# Tuning a nanobody against a TetR-like protein

The target is a TetR-like C-terminal domain-containing protein from an unclassified Mesorhizobium, and the sequence used here may be just one domain of it. The binder is a nanobody (VHH) of 125 residues.

Target sequence: AGKPAIYRWWPSKAALLLEVYQRQKRVEVPDTGRLEEDLVGFLKNLFTHWRETSSGSVFRSLIAEAQSDETAAAALADYSLGRRSHTGQIIERAKARGEIPAGVDSAVVADLIASFAWRHLLTNRLDEDEAAIGKAVNYVMRGIAAPAP

Starting design: EVQLVESGGGLVQPGGSLRLSCAASGVTLDILAMGWFRQAPGKGREFVATHGSILGKERTNYADSVKGRFTISRDNAGNSVYLQMNSLRAEDTAVYYCLFYMVDLTGGIRFIEYWGQGTQVTVSS

Computed backbone of the complex, before any changes:
């Protein structure tokens, strides 16, 4: 298949890759009522999903395309904003139940969690153990928790 | 084994209509898009129509020469694609090929085109 045939169906390679990625089963986000547990569970589920399906290699390819193609970069940015909002809802629920201060910026916390995940994807470390994931989440939690008396 | 079988071609008078069908069998991969191409005598294969989903939204595209006259559609199961051809003209005479565009995600990302054997459409008085 030549490049022109692809563009008859898809405006860009990035749009095609994102469609393939989004057709795959979504990652379960735990709702235990405890933010730290939910974030650890989310990262474990995400790493398992990326490792055990083609979704990891598809998303890695999308990120790579975005480094040299403005349309791909825009598509990735739009997708990331949606995921940021979705992950942010986990943090918002924790604020609503009083677990963390109302002033915490949910979008920034979501970015920190996503950044940890993307680094592992891009460096092929999706078999990271739970203790390491727990430490990363704990460091985020210490930065956003209410001050101790 | 994926096999595509076109049907519905034939001889028709100018102004007439035909409905082409393409049935896929042996499909084990995700179908990203379906389409129709045609090849007139002495010419290269040219694009006619496509149907696919892009970011959850159904999209169709048509060659300028067939817009308003041809309509691509698919069945509910998604393994058959159709081309309704109305207001046919002599220049529509060609062998029509269906195309399924699939993705194989085992061991990486591999995009695969499957083509049918073609069905003849002849528009003549």
């Amino acid at each position: 298949a030549g490049k022109p045939a692809i563009y008859r169906w898809w405006p860009s390679k990035a749009a095609l890759l994102l469609e393939v990625y989004q057709r795959q089963k979504r990652v379960e986000v735990p709702d235990t009522g405890r933010l730290e547990e939910d974030l650890v569970g989310f990262l474990k589920n995400l790493f398992t999903h990326w490792r055990e399906t083609s979704s990891g290699s598809v998303f890695r390819s999308l990120i790579a395309e975005a480094q040299s193609d403005e349309t791909a970069a825009a598509a990735l940015a739009d997708y990331s904003l949606g995921r940021r909002s979705h992950t942010g809802q986990i943090i918002e629920r924790a604020k609503a139940r009083g677990e963390i201060p109302a002033g915490v910026d949910s979008a920034v916390v979501a970015d920190l969690i996503a950044s940890f995940a993307w680094r592992h994807l891009l460096t092929n470390r999706l078999d990271e153990d739970e203790a390491a994931i727990g430490k990363a989440v704990n460091y985020v939690m210490r930065g956003i928790a209410a001050p101790a008396p | 084994e994926v096999q595509l079988v076109e049907s519905g071609g034939g001889l028709v008078q100018p102004g007439g209509s035909l409905r082409l069908s393409c049935a896929a069998s042996g499909v084990t991969l995700d179908i990203l898009a379906m389409g129709w191409f045609r090849q007139a005598p002495g010419k290269g294969r040219e694009f006619v129509a496509t149907h696919g989903s892009i970011l959850g939204k159904e999209r169709t595209n048509y060659a300028d020469s067939v817009k308003g006259r041809f309509t691509i559609s698919r069945d509910n199961a998604g393994n058959s694609v159709y081309l309704q051809m109305n207001s046919l003209r002599a220049e529509d005479t060609a062998v029509y090929y269906c195309l399924f565009y699939m993705v194989d995600l085992t061991g990486g990302i591999r995009f695969i085109e499957y083509w049918g054997q073609g069905t003849q459409v002849t528009v003549s008085s």

Every structure and every change in binding here is a computational prediction, unconfirmed by measurement. Residues are numbered sequentially along each chain, not by an antibody scheme.

The starting design uses all three of its binding loops, the CDRs. In CDR1, L32 lies against target V20 and R23. In CDR2, T50 and I54 meet target W9 and W10 respectively, while L55 and G56 make backbone hydrogen bonds to target E19. In CDR3, Y101 rests on the target's N-terminal loop, and L105, I109 and F111 cover a largely hydrophobic patch on its helices.

Each round mutates the best design so far, which we call the template.

## Round 1: T50L + I54F + Y101R

Where T50L + I54F + Y101R is made, the binder's predicted affinity is roughly preserved. In CDR2, position 50 moves from target W9 to W10 and P11, and position 54 from target W10 to A15. In CDR3, R101 lies on target W10, whereas the tyrosine touched I6 and W9. Unmutated binder residues change partners too, suggesting that the interface resettles without a net gain. The template stays.

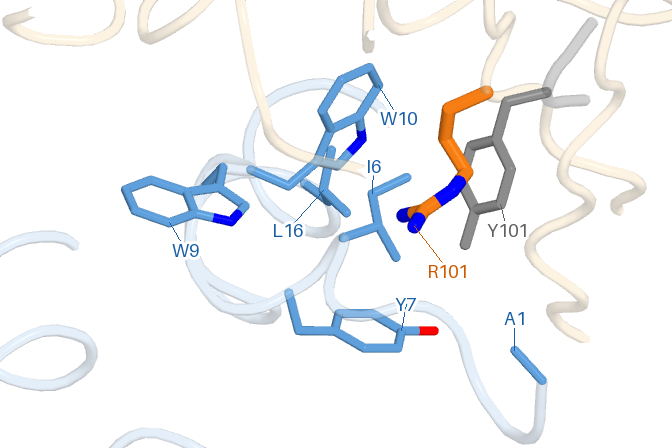
Y101R near target I6, W9 and W10, with the old side chain in gray, the new one in orange and target residues in blue. Only one of the repeated predictions is pictured each time, with dashes for its possible hydrogen bonds; the description keeps to bonds found in a majority of the models.

## Round 2: G52Y

The binder is changed by G52Y, and the computed result is essentially no net effect. This CDR2 glycine has no lasting contact, while tyrosine reaches target W10 and P11. Aromatic rings generally pack well against tryptophan and proline, but the added contact brings no clear benefit in this design, so glycine remains.

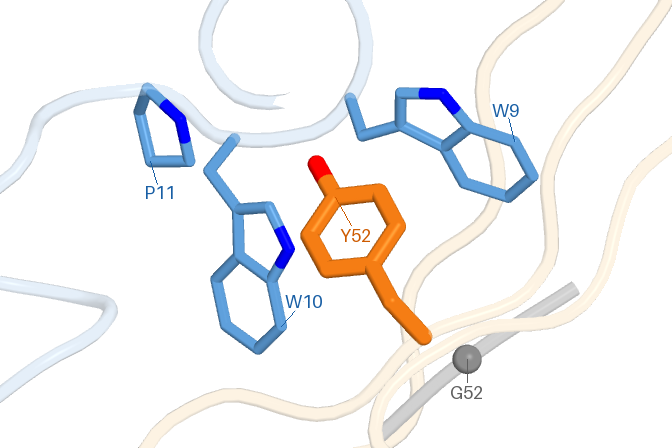
G52Y beside target W9, W10 and P11.

## Round 3: L105H

The model says L105H weakens the interface. In CDR3, L105 sits between target V20 and S54, both on helices. Histidine substitutes a rigid, more polar ring that may fit this spot poorly, although the variant cannot be placed reliably enough to check. The template keeps leucine.

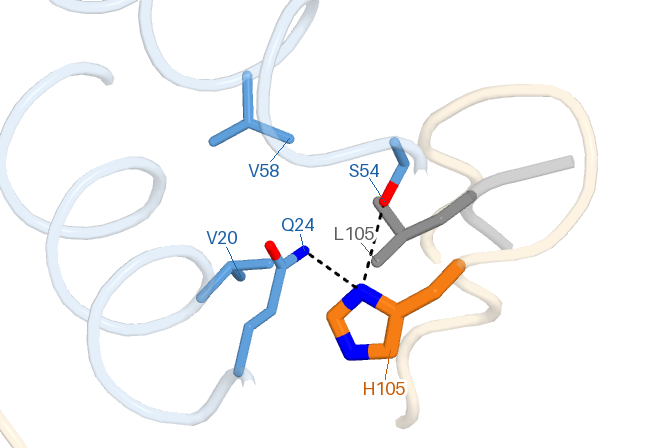
L105H with target V20, Q24, S54 and V58.

## Round 4: L55F

Should L55F be adopted, the target is expected to be held about equally tightly. The CDR2 leucine touches target L18 and makes a backbone hydrogen bond to E19. Phenylalanine keeps target L18 and adds A15, but the hydrogen bond disappears. Gain and loss may cancel, and the mutation is not kept.

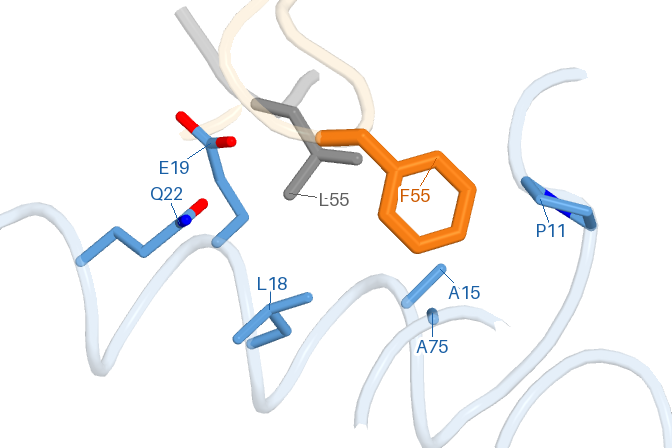
L55F near target A15, L18 and E19.

## Round 5: L32F + G56R + L105Y

The L32F + G56R + L105Y variant is predicted to bind less tightly than the template. Each CDR has a contact residue enlarged: L32 lay on target V20 and R23, G56 bonded through its backbone to target E19, and L105 met target V20 and S54. Crowding is plausible, but with three mutations and no dependable structure, none can be singled out. All are dropped.

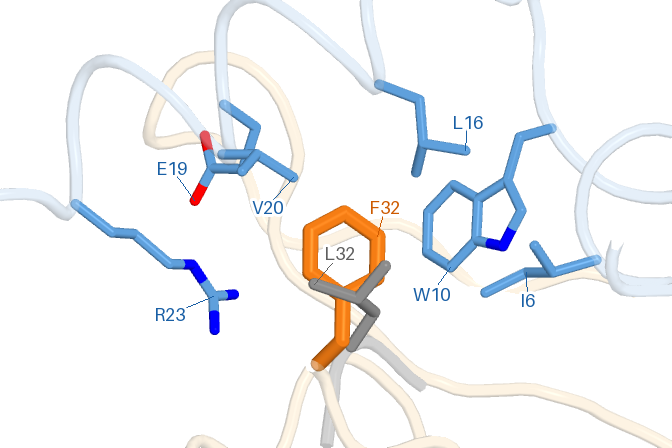
L32F among target L16, E19, V20 and R23.

## Round 6: I109N

Where I109N is made, predicted affinity falls. This CDR3 isoleucine nestles against target L17 and V58, two hydrophobic helix residues. The variant's position is uncertain, but an amide would probably give up water there without finding good hydrogen-bond partners. Isoleucine stays.

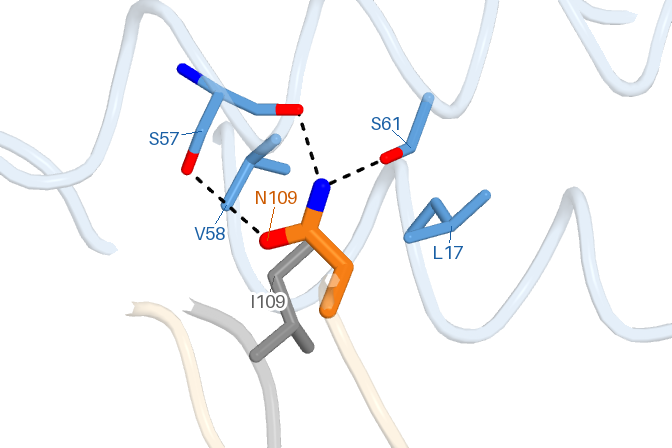
I109N facing target L17, S57, V58 and S61.

## Round 7: L105Q

The binder is changed by L105Q, and modelled binding comes out about level. Glutamine gives up the CDR3 leucine's contact with target V20, still touches S54, and hydrogen-bonds to both Q24 and S54. Polarity is therefore tolerated here, perhaps because a flexible chain can reach partners that histidine's ring cannot. With no clear gain, the template is unchanged.

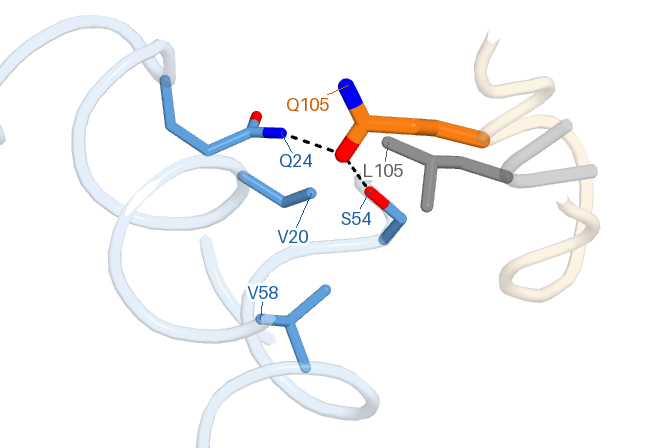
L105Q with target V20, Q24 and S54.

## Round 8: E113D

The model says E113D strengthens the interface. The mutation shortens a CDR3 side chain by one carbon and keeps its negative charge. Glutamate only grazed target A5, aspartate has no persistent contact, and binder F47 in the framework loses touch with target R8. These contacts do not explain the gain. E113D enters the template.

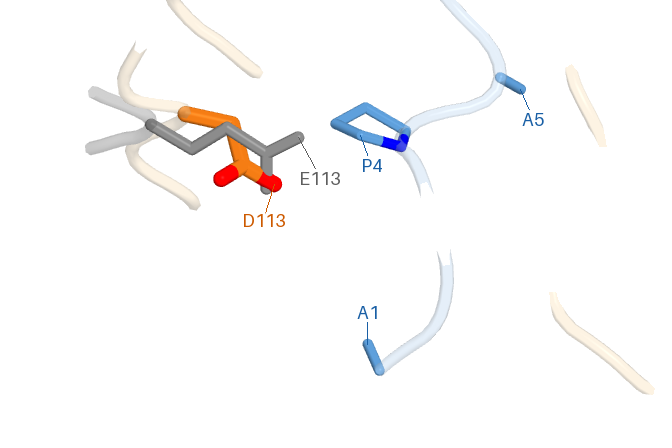
E113D near target A1, P4 and A5.

## Round 9: I109V

Should I109V be adopted, the target is expected to be held more weakly. In the current template, this CDR3 isoleucine leans on target V58. Valine is also hydrophobic and branched, but it is one carbon smaller and may fall short in this setting. No trustworthy placement emerges to confirm that, and the template stands.

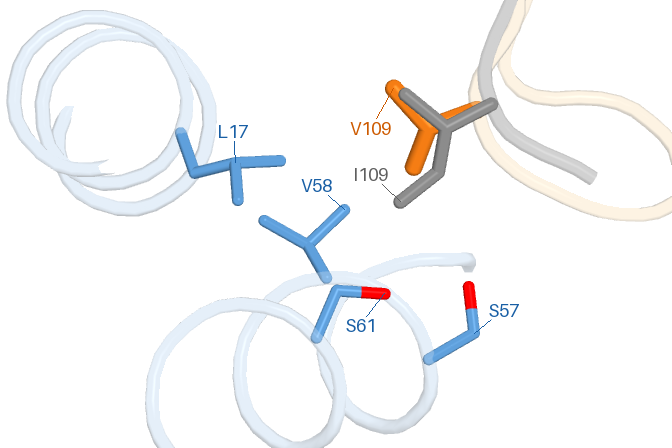
I109V beside target L17 and V58.

## Round 10: S53R

The complex with the S53R variant is computed to be weaker than the template's. This CDR2 serine only brushes target W10, E19 and R23. A long, positive arginine could be drawn to target E19 or repelled by R23, but the modelled arrangement is too uncertain to reveal a cause. The variant is set aside.

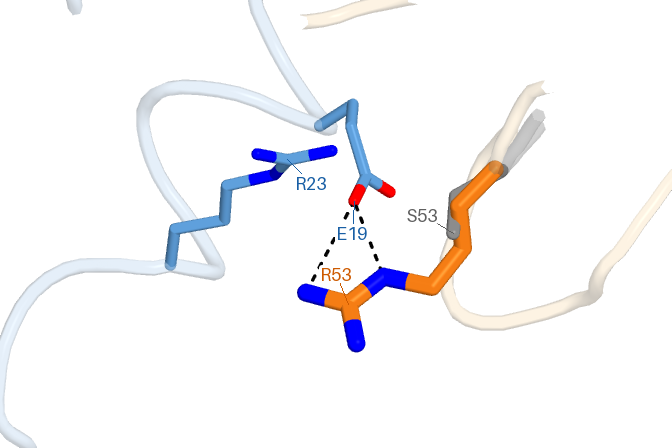
S53R with target E19 and R23.

## Round 11: I54Y + Y101I + I109K

Where I54Y + Y101I + I109K is made, predicted affinity drops sharply. In the template, I54 in CDR2 covers target W10 and P11, while in CDR3, Y101 meets target I6 and Y7 and I109 meets target V58. The variant finds no convincing way to sit. A charged lysine on a hydrophobic patch is a reasonable suspect, though the other mutations may contribute. None is carried forward.

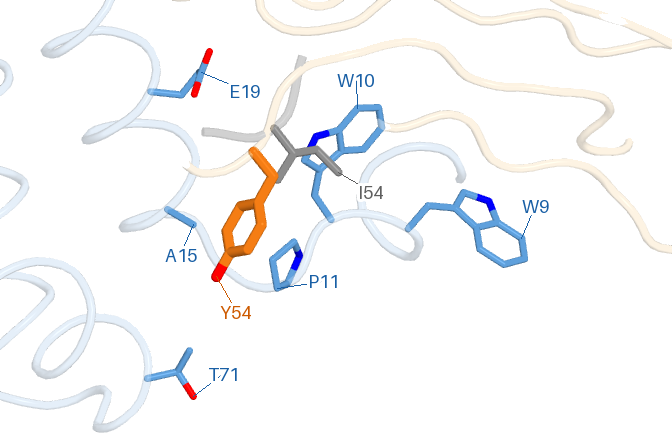
I54Y near target W10, P11, A15 and E19.

## Round 12: F111I

The binder is changed by F111I, and what follows is a large predicted impairment. The CDR3 phenylalanine spreads across target L16 and V20, a helical turn apart. Isoleucine is hydrophobic too, so the ring's reach and flat shape probably matter, though the variant's own contacts cannot be read with confidence. Phenylalanine stays.

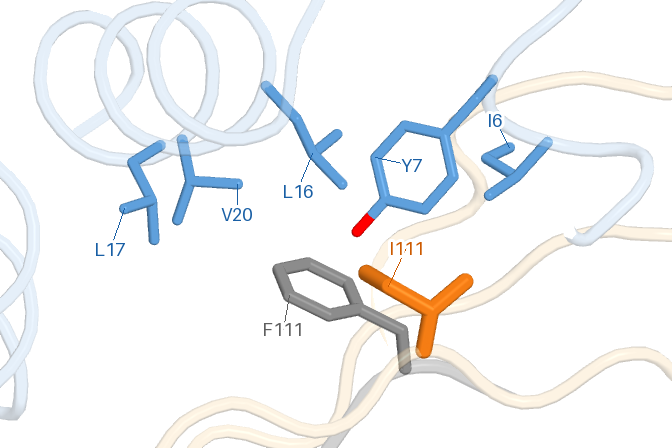
F111I against target Y7, L16, L17 and V20.

## Round 13: L32W

The model says L32W greatly weakens the interface. The CDR1 leucine fits against target V20 and R23, and the tryptophan variant yields no reliable binding geometry. Its double ring may be too bulky for the space beside this helix, which would agree with the loss in round 5, where phenylalanine sat here. Leucine is retained.

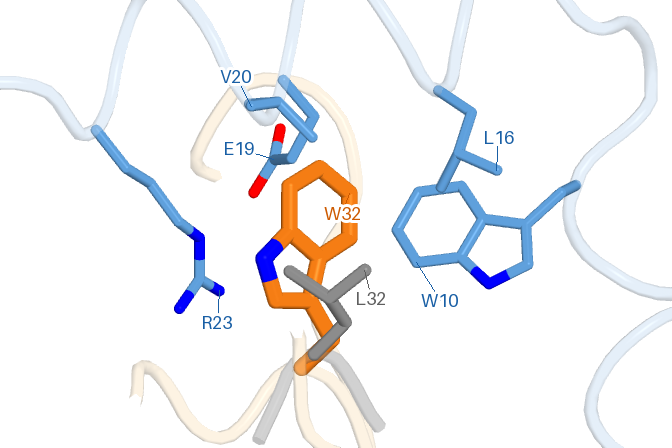
L32W among target L16, E19, V20 and R23.

## Round 14: S53R + Y101L + I109V

Should S53R + Y101L + I109V be adopted, the target is expected to be held more tightly. In CDR3, L101 keeps the tyrosine's contact with target I6 and trades Y7 for P4 and L16, while V109 touches target L17 as well as V58. In CDR2, R53 merely skims target E19 and R23. Elsewhere, binder L32 shifts from target R23 to L16, binder T50 moves from target W9 to W10, and binder G56 loses its bond to target E19.

S53R and I109V each lowered predicted binding alone on this same template. Perhaps the smaller residue at 101 lets the loops settle in a way that suits them, but Y101L has not been tried alone, so the credit belongs to the combination. All three join the template.

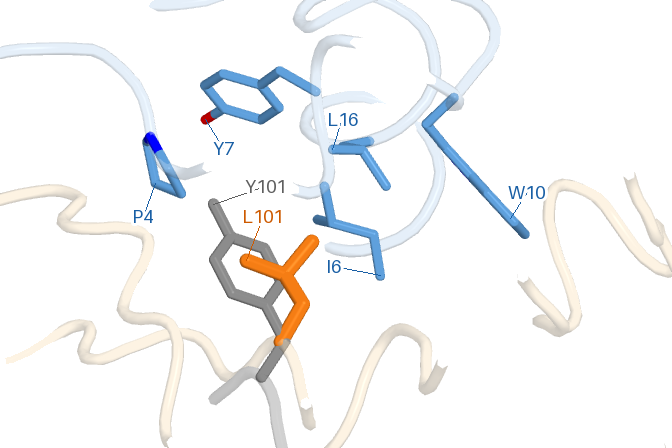
Y101L with target P4, I6, Y7 and L16.

## Round 15: G52Y

The G52Y variant is predicted to bind far more tightly than the template. Glycine hardly reached target W10, whereas tyrosine rests on P11. Its CDR2 neighbours adjust: I54 exchanges target W10 for P11, and L55 gains target A15 and E19. Binder T50 and R59 lose contact with target I6 and W10 respectively.

The same mutation made little difference in round 2. The mutations adopted since may position CDR2 so that the ring now helps seat it where the target's loop enters a helix. G52Y is kept.

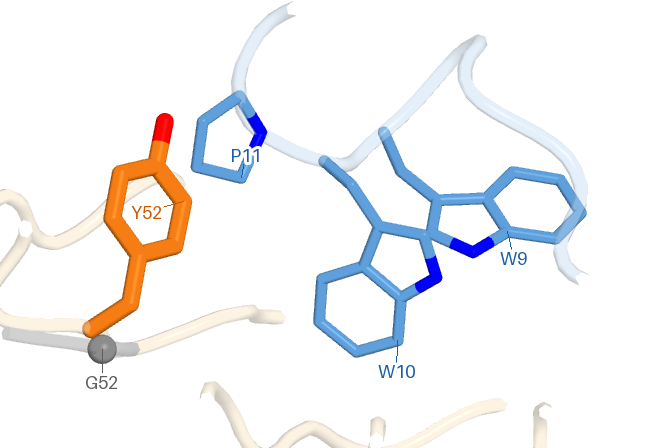
G52Y alongside target W9, W10 and P11.

## Round 16: L55F

Where L55F is made on this template, computed affinity declines. The CDR2 leucine now fits against target A15, L18 and E19. Phenylalanine retains the backbone bond to target E19 but packs only against L18, and binder V103 loses target V20. The swap was neutral in round 4, so leucine's fuller fit may leave more to lose. Leucine stays.

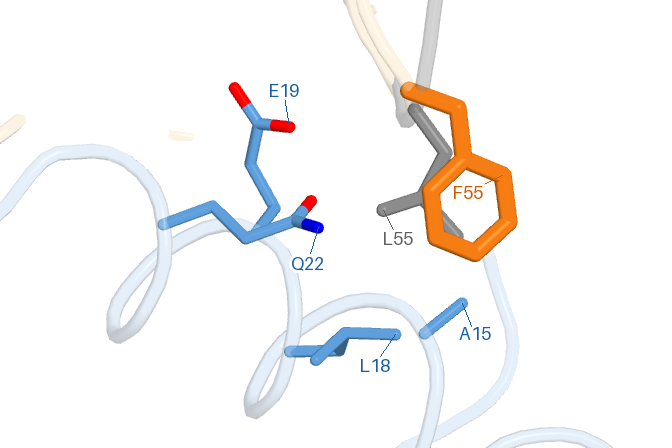
L55F beside target A15, L18, E19 and Q22.

## Round 17: L32Y + Y52L + Y114V

The binder is changed by L32Y + Y52L + Y114V, and modelled binding is severely impaired. In CDR1, Y32 keeps target V20 and adds L16. In CDR2, however, L52 scarcely reaches target P11, where tyrosine rested, and L55 loses target A15. In CDR3, V114 gives up the tyrosine's contacts with target A1 and G2. Removing two rings may cost packing, and bulk at 32 may also hurt, but the effects cannot be separated. The template is unchanged.

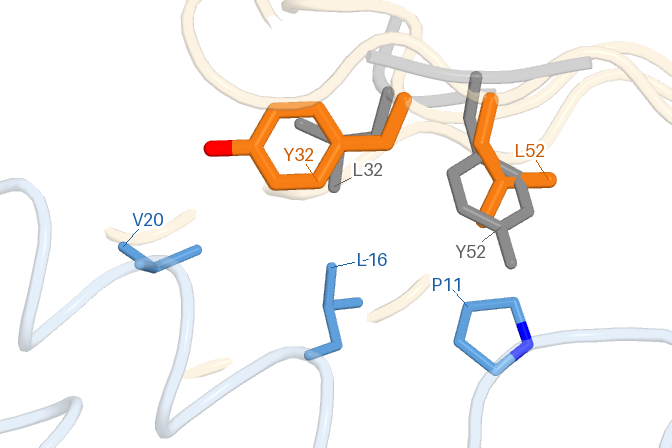
L32Y and Y52L near target P11, L16 and V20, with the old binder laid onto the new pose.

## The resulting design

The best design is the template from round 15, carrying G52Y + S53R + Y101L + I109V + E113D.

Final sequence: EVQLVESGGGLVQPGGSLRLSCAASGVTLDILAMGWFRQAPGKGREFVATHYRILGKERTNYADSVKGRFTISRDNAGNSVYLQMNSLRAEDTAVYYCLFLMVDLTGGVRFIDYWGQGTQVTVSS

It is predicted to bind far better than the start, with moderate confidence in the modelled interface. Binder L101 now lies on target W10 and L16. Binder D113, which had no lasting contact when introduced, hydrogen-bonds to target W10 and to the backbone of K3 and I6.

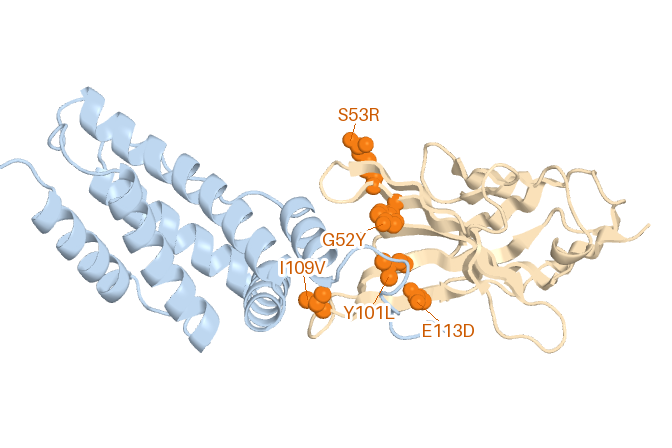
The whole final complex, with the target in pale blue, the binder in pale orange and side chains that differ from the start as orange spheres.

## What this target wants from a binder

The predictions favor closely fitted hydrophobic side chains on the target's helices. Binder F111 is central, spanning target Y7, K13, L16, L17 and V20. Leucine suits binder position 32, against target V20, and position 55, against target A15, L18 and E19. Position 109 prefers a branched hydrophobe near target L17 and V58, either isoleucine or valine depending on the other mutations. Position 105 accepts leucine or a hydrogen-bonding glutamine.

Along the target's N-terminal loop, the favored combination has binder Y52 on target P11, binder L101 and D113 at target W10, and binder Y114 on target A1 and G2. Binder framework residues F37 and F47 cover target W9.

The predictions argue against tryptophan at binder position 32, histidine at 105, asparagine at 109, isoleucine at 111, and phenylalanine at 55 once leucine fits well. Other rings at 32 and 105, and lysine at 109, are suspect but appear only in combinations. They also favor revisiting mutations after the template changes, since a side chain that is neutral or harmful in one setting can belong to a better design in another.